# Mutational analysis of a minibinder against a Streptomyces DUF5753 protein

The target was a DUF5753 domain-containing protein from Streptomyces.

Target sequence: MDPLMSFEDVAEYEHVYANALVPGLLQTPDYALALHRVQDVRADADVIADKVDARIKRQAILERSPALHLWVVLDDAVLRRPIGGPDVMSAQIDHLSAMAQRPNVDIQVLKFAAGAHAAGSGGHFLILGRDDEKNPLNSMNVVYLELHKRGLYLDAPTEVQSYKLMFDYLRSQAADTSNSVELLAAARQELIR

Starting binder sequence: HLEVEQEVTIEPDEDGNPVVVVPRVIVDDLGVYEMELRSTRTVEDALQLLRSVLPEAFEVLDQ

Predicted structure:
Amino acid sequence: MDPLMSFEDVAEYEHVYANALVPGLLQTPDYALALHRVQDVRADADVIADKVDARIKRQAILERSPALHLWVVLDDAVLRRPIGGPDVMSAQIDHLSAMAQRPNVDIQVLKFAAGAHAAGSGGHFLILGRDDEKNPLNSMNVVYLELHKRGLYLDAPTEVQSYKLMFDYLRSQAADTSNSVELLAAARQELIR
Amino acid sequence: HLEVEQEVTIEPDEDGNPVVVVPRVIVDDLGVYEMELRSTRTVEDALQLLRSVLPEAFEVLDQ
Repeated sequence: MDPLMSFEDVAEYEHVYANALVPGLLQTPDYALALHRVQDVRADADVIADKVDARIKRQAILERSPALHLWVVLDDAVLRRPIGGPDVMSAQIDHLSAMAQRPNVDIQVLKFAAGAHAAGSGGHFLILGRDDEKNPLNSMNVVYLELHKRGLYLDAPTEVQSYKLMFDYLRSQAADTSNSVELLAAARQELIR
Repeated sequence: HLEVEQEVTIEPDEDGNPVVVVPRVIVDDLGVYEMELRSTRTVEDALQLLRSVLPEAFEVLDQ
């Protein structure tokens, strides 16, 4: 069991800054497969397929009641890298556009033209939260960082607040959600030229 | 699949305050998953958080 999937399963909300890759909760099976084949070069094809299947099945947390509330800021670079080639990436962008229509999913695009941004040299990150008013010890506010060969989970309030502030600034620098839908469509169109 | 418990340690942060470090290595038929929780909770409360999030890993160790 990937621990990140377990943290996402219990979360009420997730905020994602994605600097290079489509977030796992929004990946199509073909995109995820293409990515894992490159990252796990020596892995057995059956192991890769099972990893992808497990990850796709966990996306059901976006469909349940209550659904996970997902807010994503996608760097322009995510849309410019055709993982799996133009056909796979086109389908991936179509999926992002469809998911952006859901009431529990917000997607914003951070254009290159925005210049310097709040994430700076830090890279991608996830903020996962759950408030438990009845039992505050079960409350969760964690930042997830994917490091080479391990996942790092930070729950110190000062660190979590630093990332929350960073995400707030990223949202203000990104295109709003309406304009971001248009940016997804434009990126999709670029793939078929 | 199997969770391998790692030694819990306490490390100072940049201000000298204690941070509880809880490493975990989870091994199953899909692979090896390494993680680390860094927490300002007590050791007991940090472990309780992990039990609430990762009960399947803890349940396997009890079998």

All structures and binding outcomes below came from computational prediction, and none was measured.

## Binder helix 1 and nearby loops

What L49→A + L54→E did to predicted binding, relative to the starting design, was reduce it sharply. Binder L49 had rested against target M140, and binder L54 against target P3, but the variant could not be placed reliably on the target. Shortening one leucine and charging the other probably removed nonpolar contact, although their effects could not be separated.

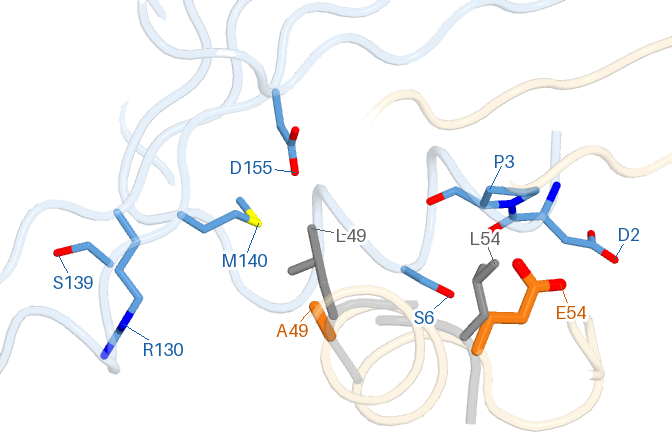
L49→A + L54→E near target P3, S6 and M140, with old side chains in gray, new ones in orange and target residues in blue. These views use one predicted model apiece and draw its polar contacts as dashes; the text counts only contacts that most of the models share.

Under L30→Q + V53→T, modelled affinity fell far below that of the starting design. Binder L30 had lain against target D50, whereas glutamine only grazed target D50 and K51. Threonine kept the contacts of binder V53 with target S6 and F7 but lost V10. It resembles valine in shape, so its hydroxyl may have been a poor match for this largely nonpolar patch.

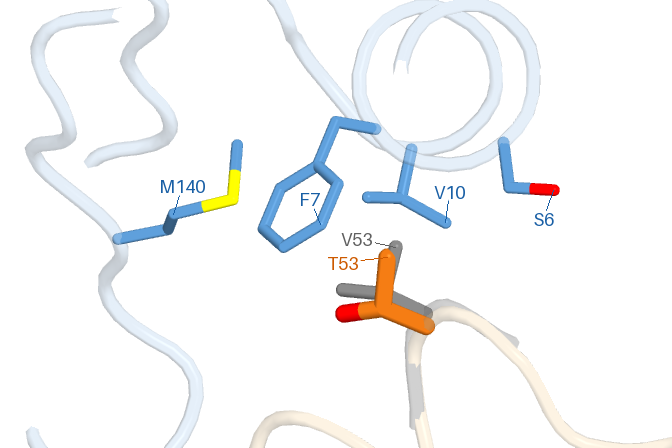
V53→T beside target S6, F7, V10 and M140.

## Binder strand 2 and the interface loops

Predicted binding after P23→R improved greatly, and this design became the best so far. Neither residue made a steady contact with the target, yet elsewhere binder I26 and L54 gained contact with target M1, and binder L30 with target K51. The effect was presumably indirect. Proline lacks a backbone NH, and replacing it may have let strand 2 settle into a better shape.

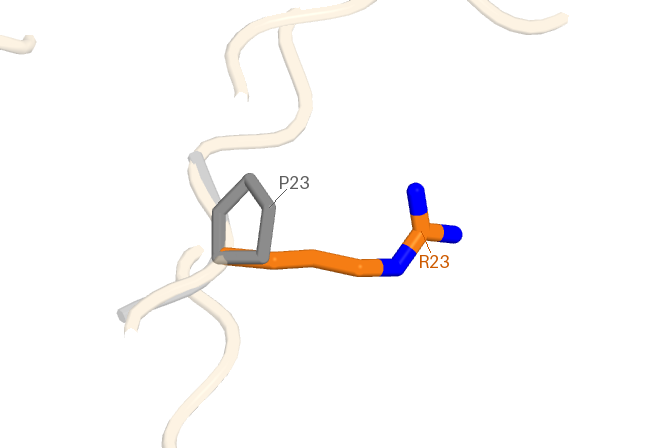
P23→R, with no target residue close enough to be drawn.

Our model estimated that L30→W + R41→Y severely diminished binding relative to the P23→R design. Binder R41 had formed a salt bridge with target D155 and hydrogen bonds to the backbone of target L137 and S139, while binder L30 had touched target D50 and K51. No dependable complex emerged. Tyrosine cannot supply arginine's charge, and tryptophan may have been too bulky at position 30.

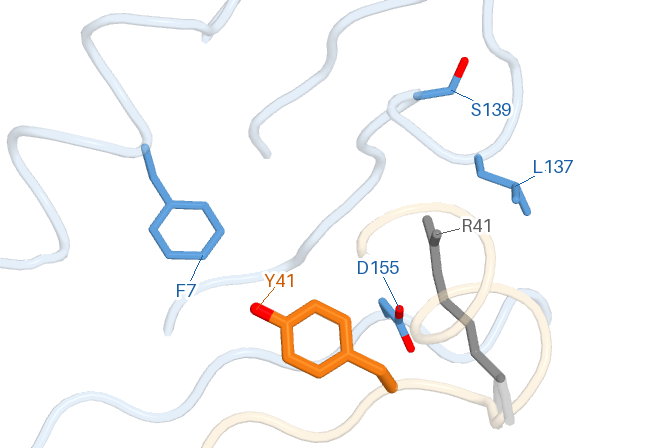
R41→Y, laid onto the earlier design's pose, with target F7, L137, S139 and D155.

In silico, V25→K left affinity about the same and was not carried forward. Neither valine nor lysine engaged the target consistently at this strand 2 position, which probably explained why a new charge was tolerated.

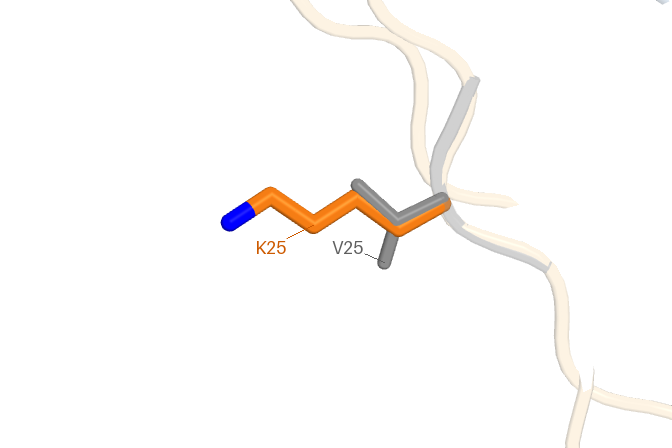
V25→K, with no target residue within drawing range.

## Binder strand 3 and the adjoining helix

What E34→V + L37→P did to computed binding, relative to the best design so far, was weaken it drastically. Binder E34 had lain against target R150 and shared backbone hydrogen bonding with target G151, and binder L37 had touched target Y153. The variant's position on the target was unresolved. Proline was the likelier cause, since it distorts strands whereas valine generally suits them, but neither was tested alone.

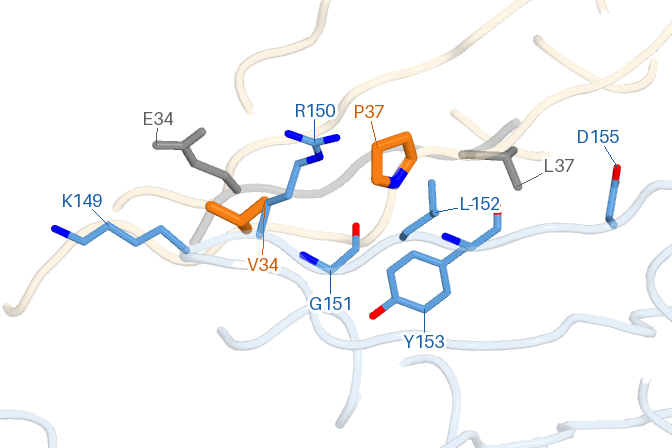
E34→V + L37→P, laid onto the earlier design's pose, along target K149 to Y153 and D155.

Under R38→W + D45→A, predicted affinity dropped steeply, and no trustworthy binding geometry was found. Binder R38 had contacted target L152 and L154 while pairing its backbone with target Y153 and D155, and binder D45 had touched target L137. A rigid indole may have fitted poorly where the flexible arginine had lain, and alanine may have been too short to reach the target.

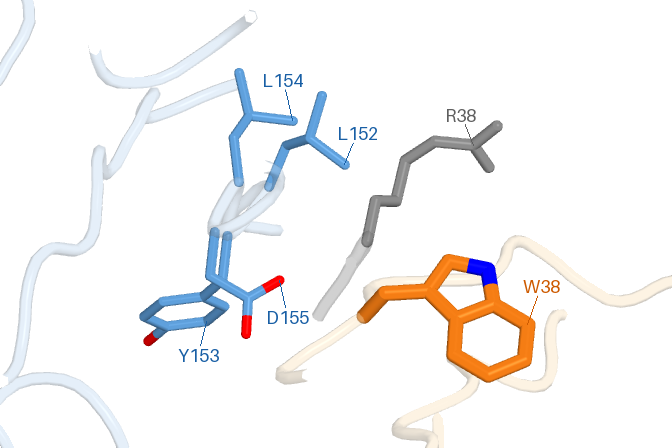
R38→W beside target L152, Y153, L154 and D155.

Modelled binding after V25→K + L37→M remained comparable, so the P23→R design was kept. Binder K25 again had no steady partner, and methionine preserved the contact of binder L37 with target Y153. A flexible nonpolar side chain of similar size was apparently an adequate substitute.

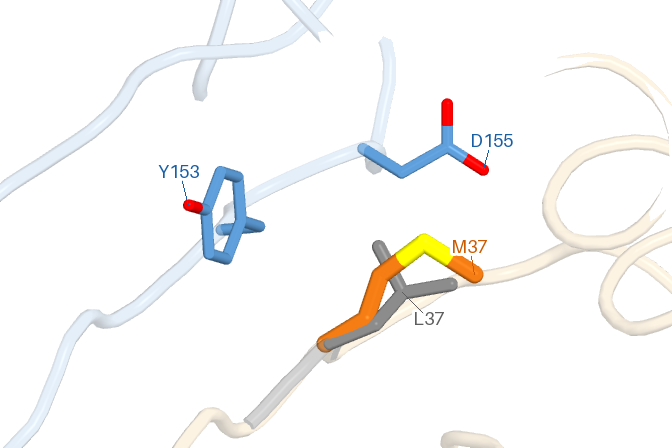
L37→M next to target Y153 and D155.

Our model estimated that L50→R greatly diminished binding. Binder L50 had nestled against target F7, whereas arginine held no steady target contact. The losses spread to binder M35 with target F7, binder L49 with target M140, and the hydrogen bond from binder S52 to target R130. This single mutation suggested that a charge beside the phenylalanine unsettled the surrounding nonpolar cluster.

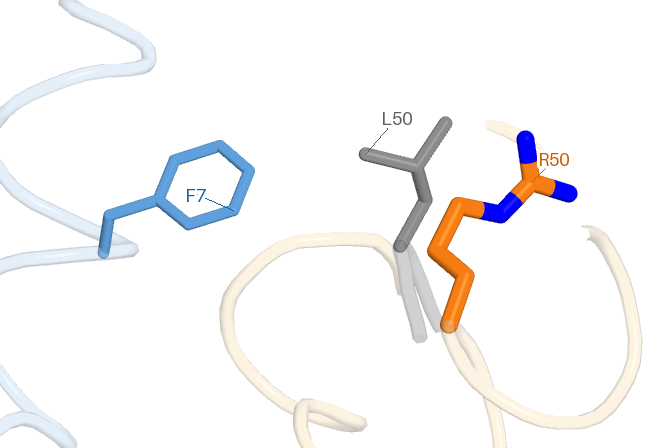
L50→R beside target F7.

In silico, S39→K lowered affinity by a wide margin. Binder S39 had hydrogen-bonded to target D155, and with lysine the complex could no longer be modelled with confidence. Although lysine could in principle pair with aspartate, the site seemed to need a small hydroxyl side chain more than an opposite charge.

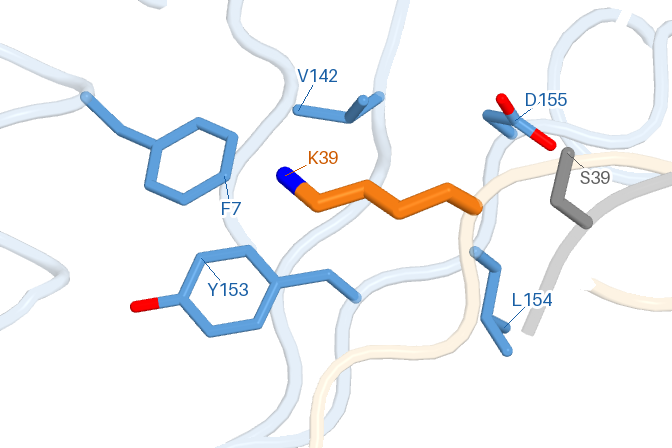
S39→K, laid onto the earlier design's pose, among target F7, V142, Y153, L154 and D155.

What E34→F did to predicted binding, relative to the best design so far, was essentially nothing, and it was not adopted. Like the glutamate, phenylalanine lay against target R150 and kept the backbone hydrogen bonding to target G151. Binder position 34 therefore appeared not to need a negative charge, which further pointed to proline as the problem in E34→V + L37→P.

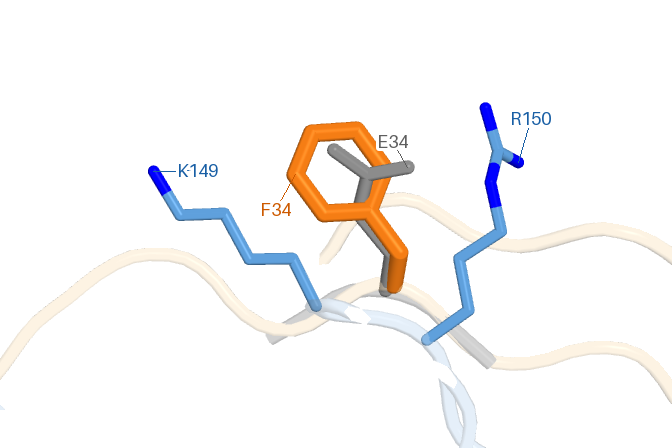
E34→F beside target K149 and R150.

## The binder helices and their neighbours on strand 3

Under V53→P + A57→K, computed affinity moved far downward. Binder V53 had covered target S6, F7 and V10, and binder A57 had just brushed target M1, but neither replacement kept a steady contact. The binder shifted, with its D29 and L30 meeting target V47 and its L30 also reaching target D40. Meanwhile, binder I26 lost target M1 and P3, and binder D28 lost its hydrogen bond to the target M1 backbone. Proline may have deformed the end of helix 1, though lysine could also have contributed.

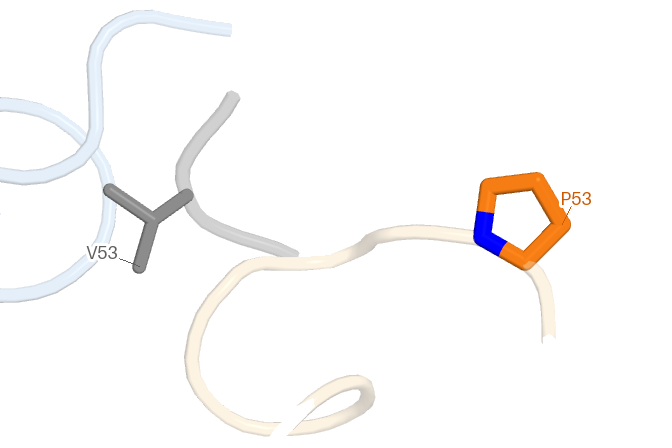
V53→P, with the old binder laid onto the new pose and no target residue near enough to be drawn.

Predicted binding after D45→E + E56→K remained comparable, and neither mutation was retained. Glutamate preserved the contact of binder D45 with target L137, while position 56 only skimmed target M1 with either charge. A conservative change and a peripheral one plausibly left the interface much as it was.

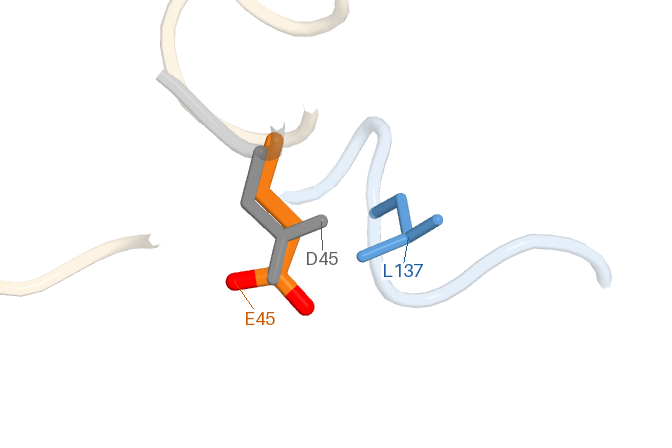
D45→E next to target L137.

Our model estimated that R38→N + L54→K markedly diminished binding, and it gave no reliable placement for the binder. Binder R38 had stretched along target L152 and L154, and binder L54 had touched target M1, P3 and S6. Asparagine lacks arginine's long aliphatic stem, and lysine brought charge to a mostly nonpolar site. Either could have been responsible.

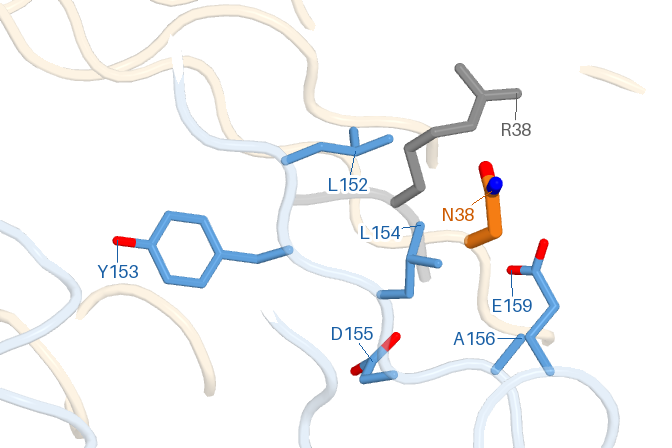
R38→N near target L152 to A156 and E159.

In silico, L50→Y + L54→N lowered affinity, though less severely than R38→N + L54→K. Tyrosine kept the contact of binder L50 with target F7, but asparagine retained only target S6, losing M1 and P3. Binder E56 gained contact with target M1, while binder M35 lost target F7. Reduced nonpolar coverage was a plausible cause, with the share of each mutation unknown.

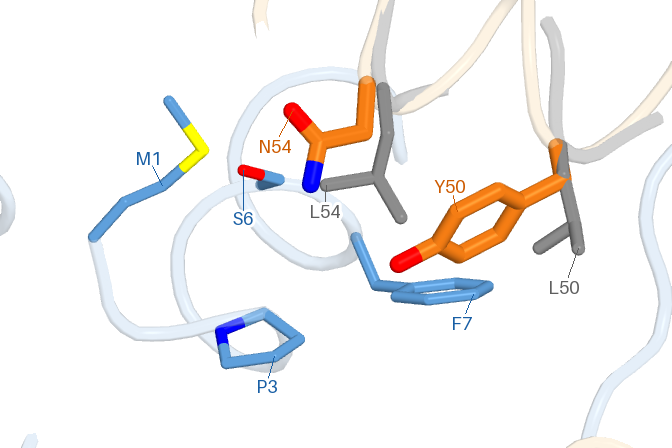
L50→Y + L54→N beside target M1, P3, S6 and F7.

What L37→M + V53→I did to modelled binding was negligible, so the P23→R design stayed in place. Methionine again touched target Y153, and isoleucine added target M140 to valine's contacts with S6, F7 and V10. Binder L49 gained target N138, while binder L30 lost target K51. The patch thus seemed to accept a slightly larger hydrophobic residue without rewarding it.

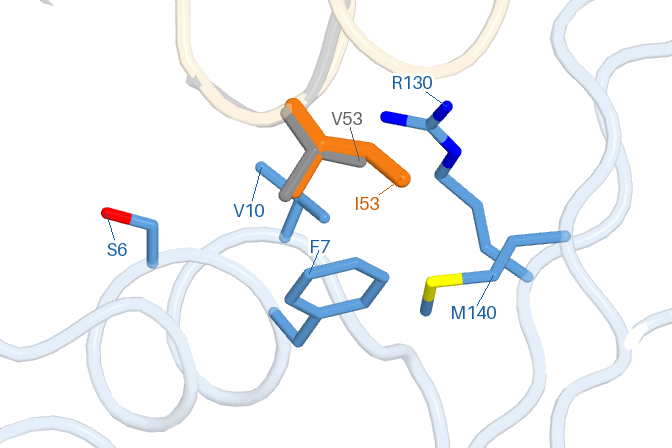
V53→I among target S6, F7, V10, R130 and M140.

## The region around target Y153 and D155

Under R24→M + L37→F, predicted affinity moved upward, and this design became the best so far. Binder position 24 had no steady target contact before or after. Phenylalanine kept leucine's contact with target Y153 and also reached target D155, against which binder S39 and R41 now fitted more closely. In exchange, binder I26 lost target P3, and binder L54 lost target M1 and S6. The broad ring may have filled this site better than leucine or methionine, but an indirect contribution from R24→M could not be excluded.

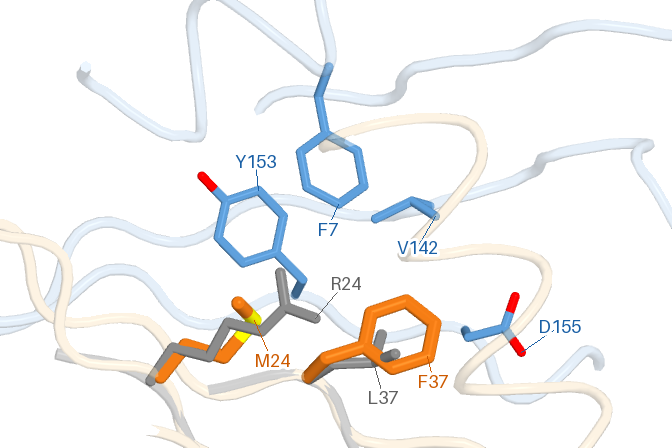
R24→M + L37→F, shown with target F7, V142, Y153 and D155.

Computed binding after E36→D + S39→E deteriorated badly relative to the R24→M + L37→F design. The shorter aspartate kept the salt bridge to target R150 and the backbone pairing with target G151 and Y153, but no longer touched target L152. At binder position 39, a hydrogen bond to target D155 gave way to a close approach of like charges. Binder R41 lost its close fit against target D155 and its hydrogen bonds to the target L137 and S139 backbone, although binder F37 gained target F7. Repulsion probably contributed, and the earlier lysine result suggested that length at position 39 also mattered.

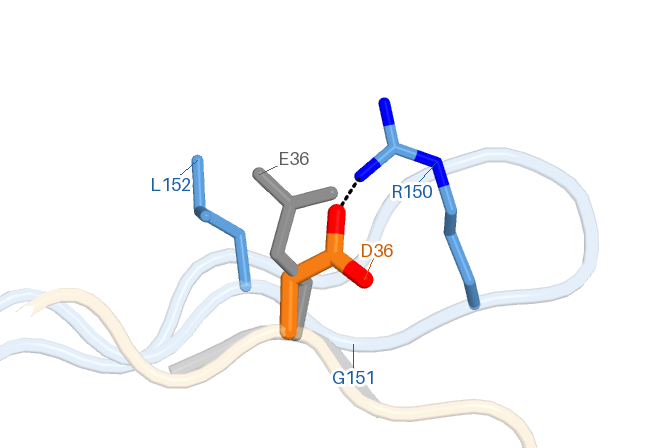
E36→D beside target R150, G151 and L152.

## What the target wants from a binder

The best design overall carried P23→R + R24→M + L37→F and was predicted, with a confidently modelled interface, to bind far better than the starting design.

Final binder sequence: HLEVEQEVTIEPDEDGNPVVVVRMVIVDDLGVYEMEFRSTRTVEDALQLLRSVLPEAFEVLDQ

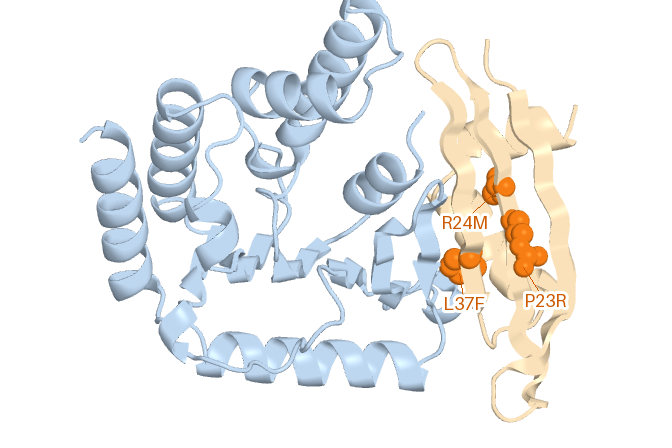
The whole final complex, with the target in pale blue, the binder in pale orange and side chains that differ from the start as orange spheres.

The predictions favored an unbroken binder strand, from positions 34 to 38, paired with the backbone of target G151, Y153 and D155. Position 34 accepted glutamate or phenylalanine. The best design held E36 against target R150 and L152, an aromatic ring at 37 against target Y153, and the long R38 across target L152 and L154. Around target D155, the predictions favored a small hydrogen-bonding serine at 39, with R41 supplying the salt bridge.

They also favored nonpolar coverage of target M1, P3, F7 and V10. Binder I26, Y33 and M35 contributed, along with leucine at 50 and 54 and valine or isoleucine at 53. Binder D28 and S52 added hydrogen bonds to target M1 and R130, and binder L30 lay against target D50 and K51. Away from the target, arginine was strongly preferred to proline at binder position 23.

The clearest things to avoid were arginine at binder position 50 and lysine at 39. Proline at 37 or 53, polar residues at 53 or 54, glutamate at 39, and the replacements tried at 30, 38, 41 and 49 also appeared in designs with weaker predicted binding, but always alongside another mutation, so their individual costs remained uncertain.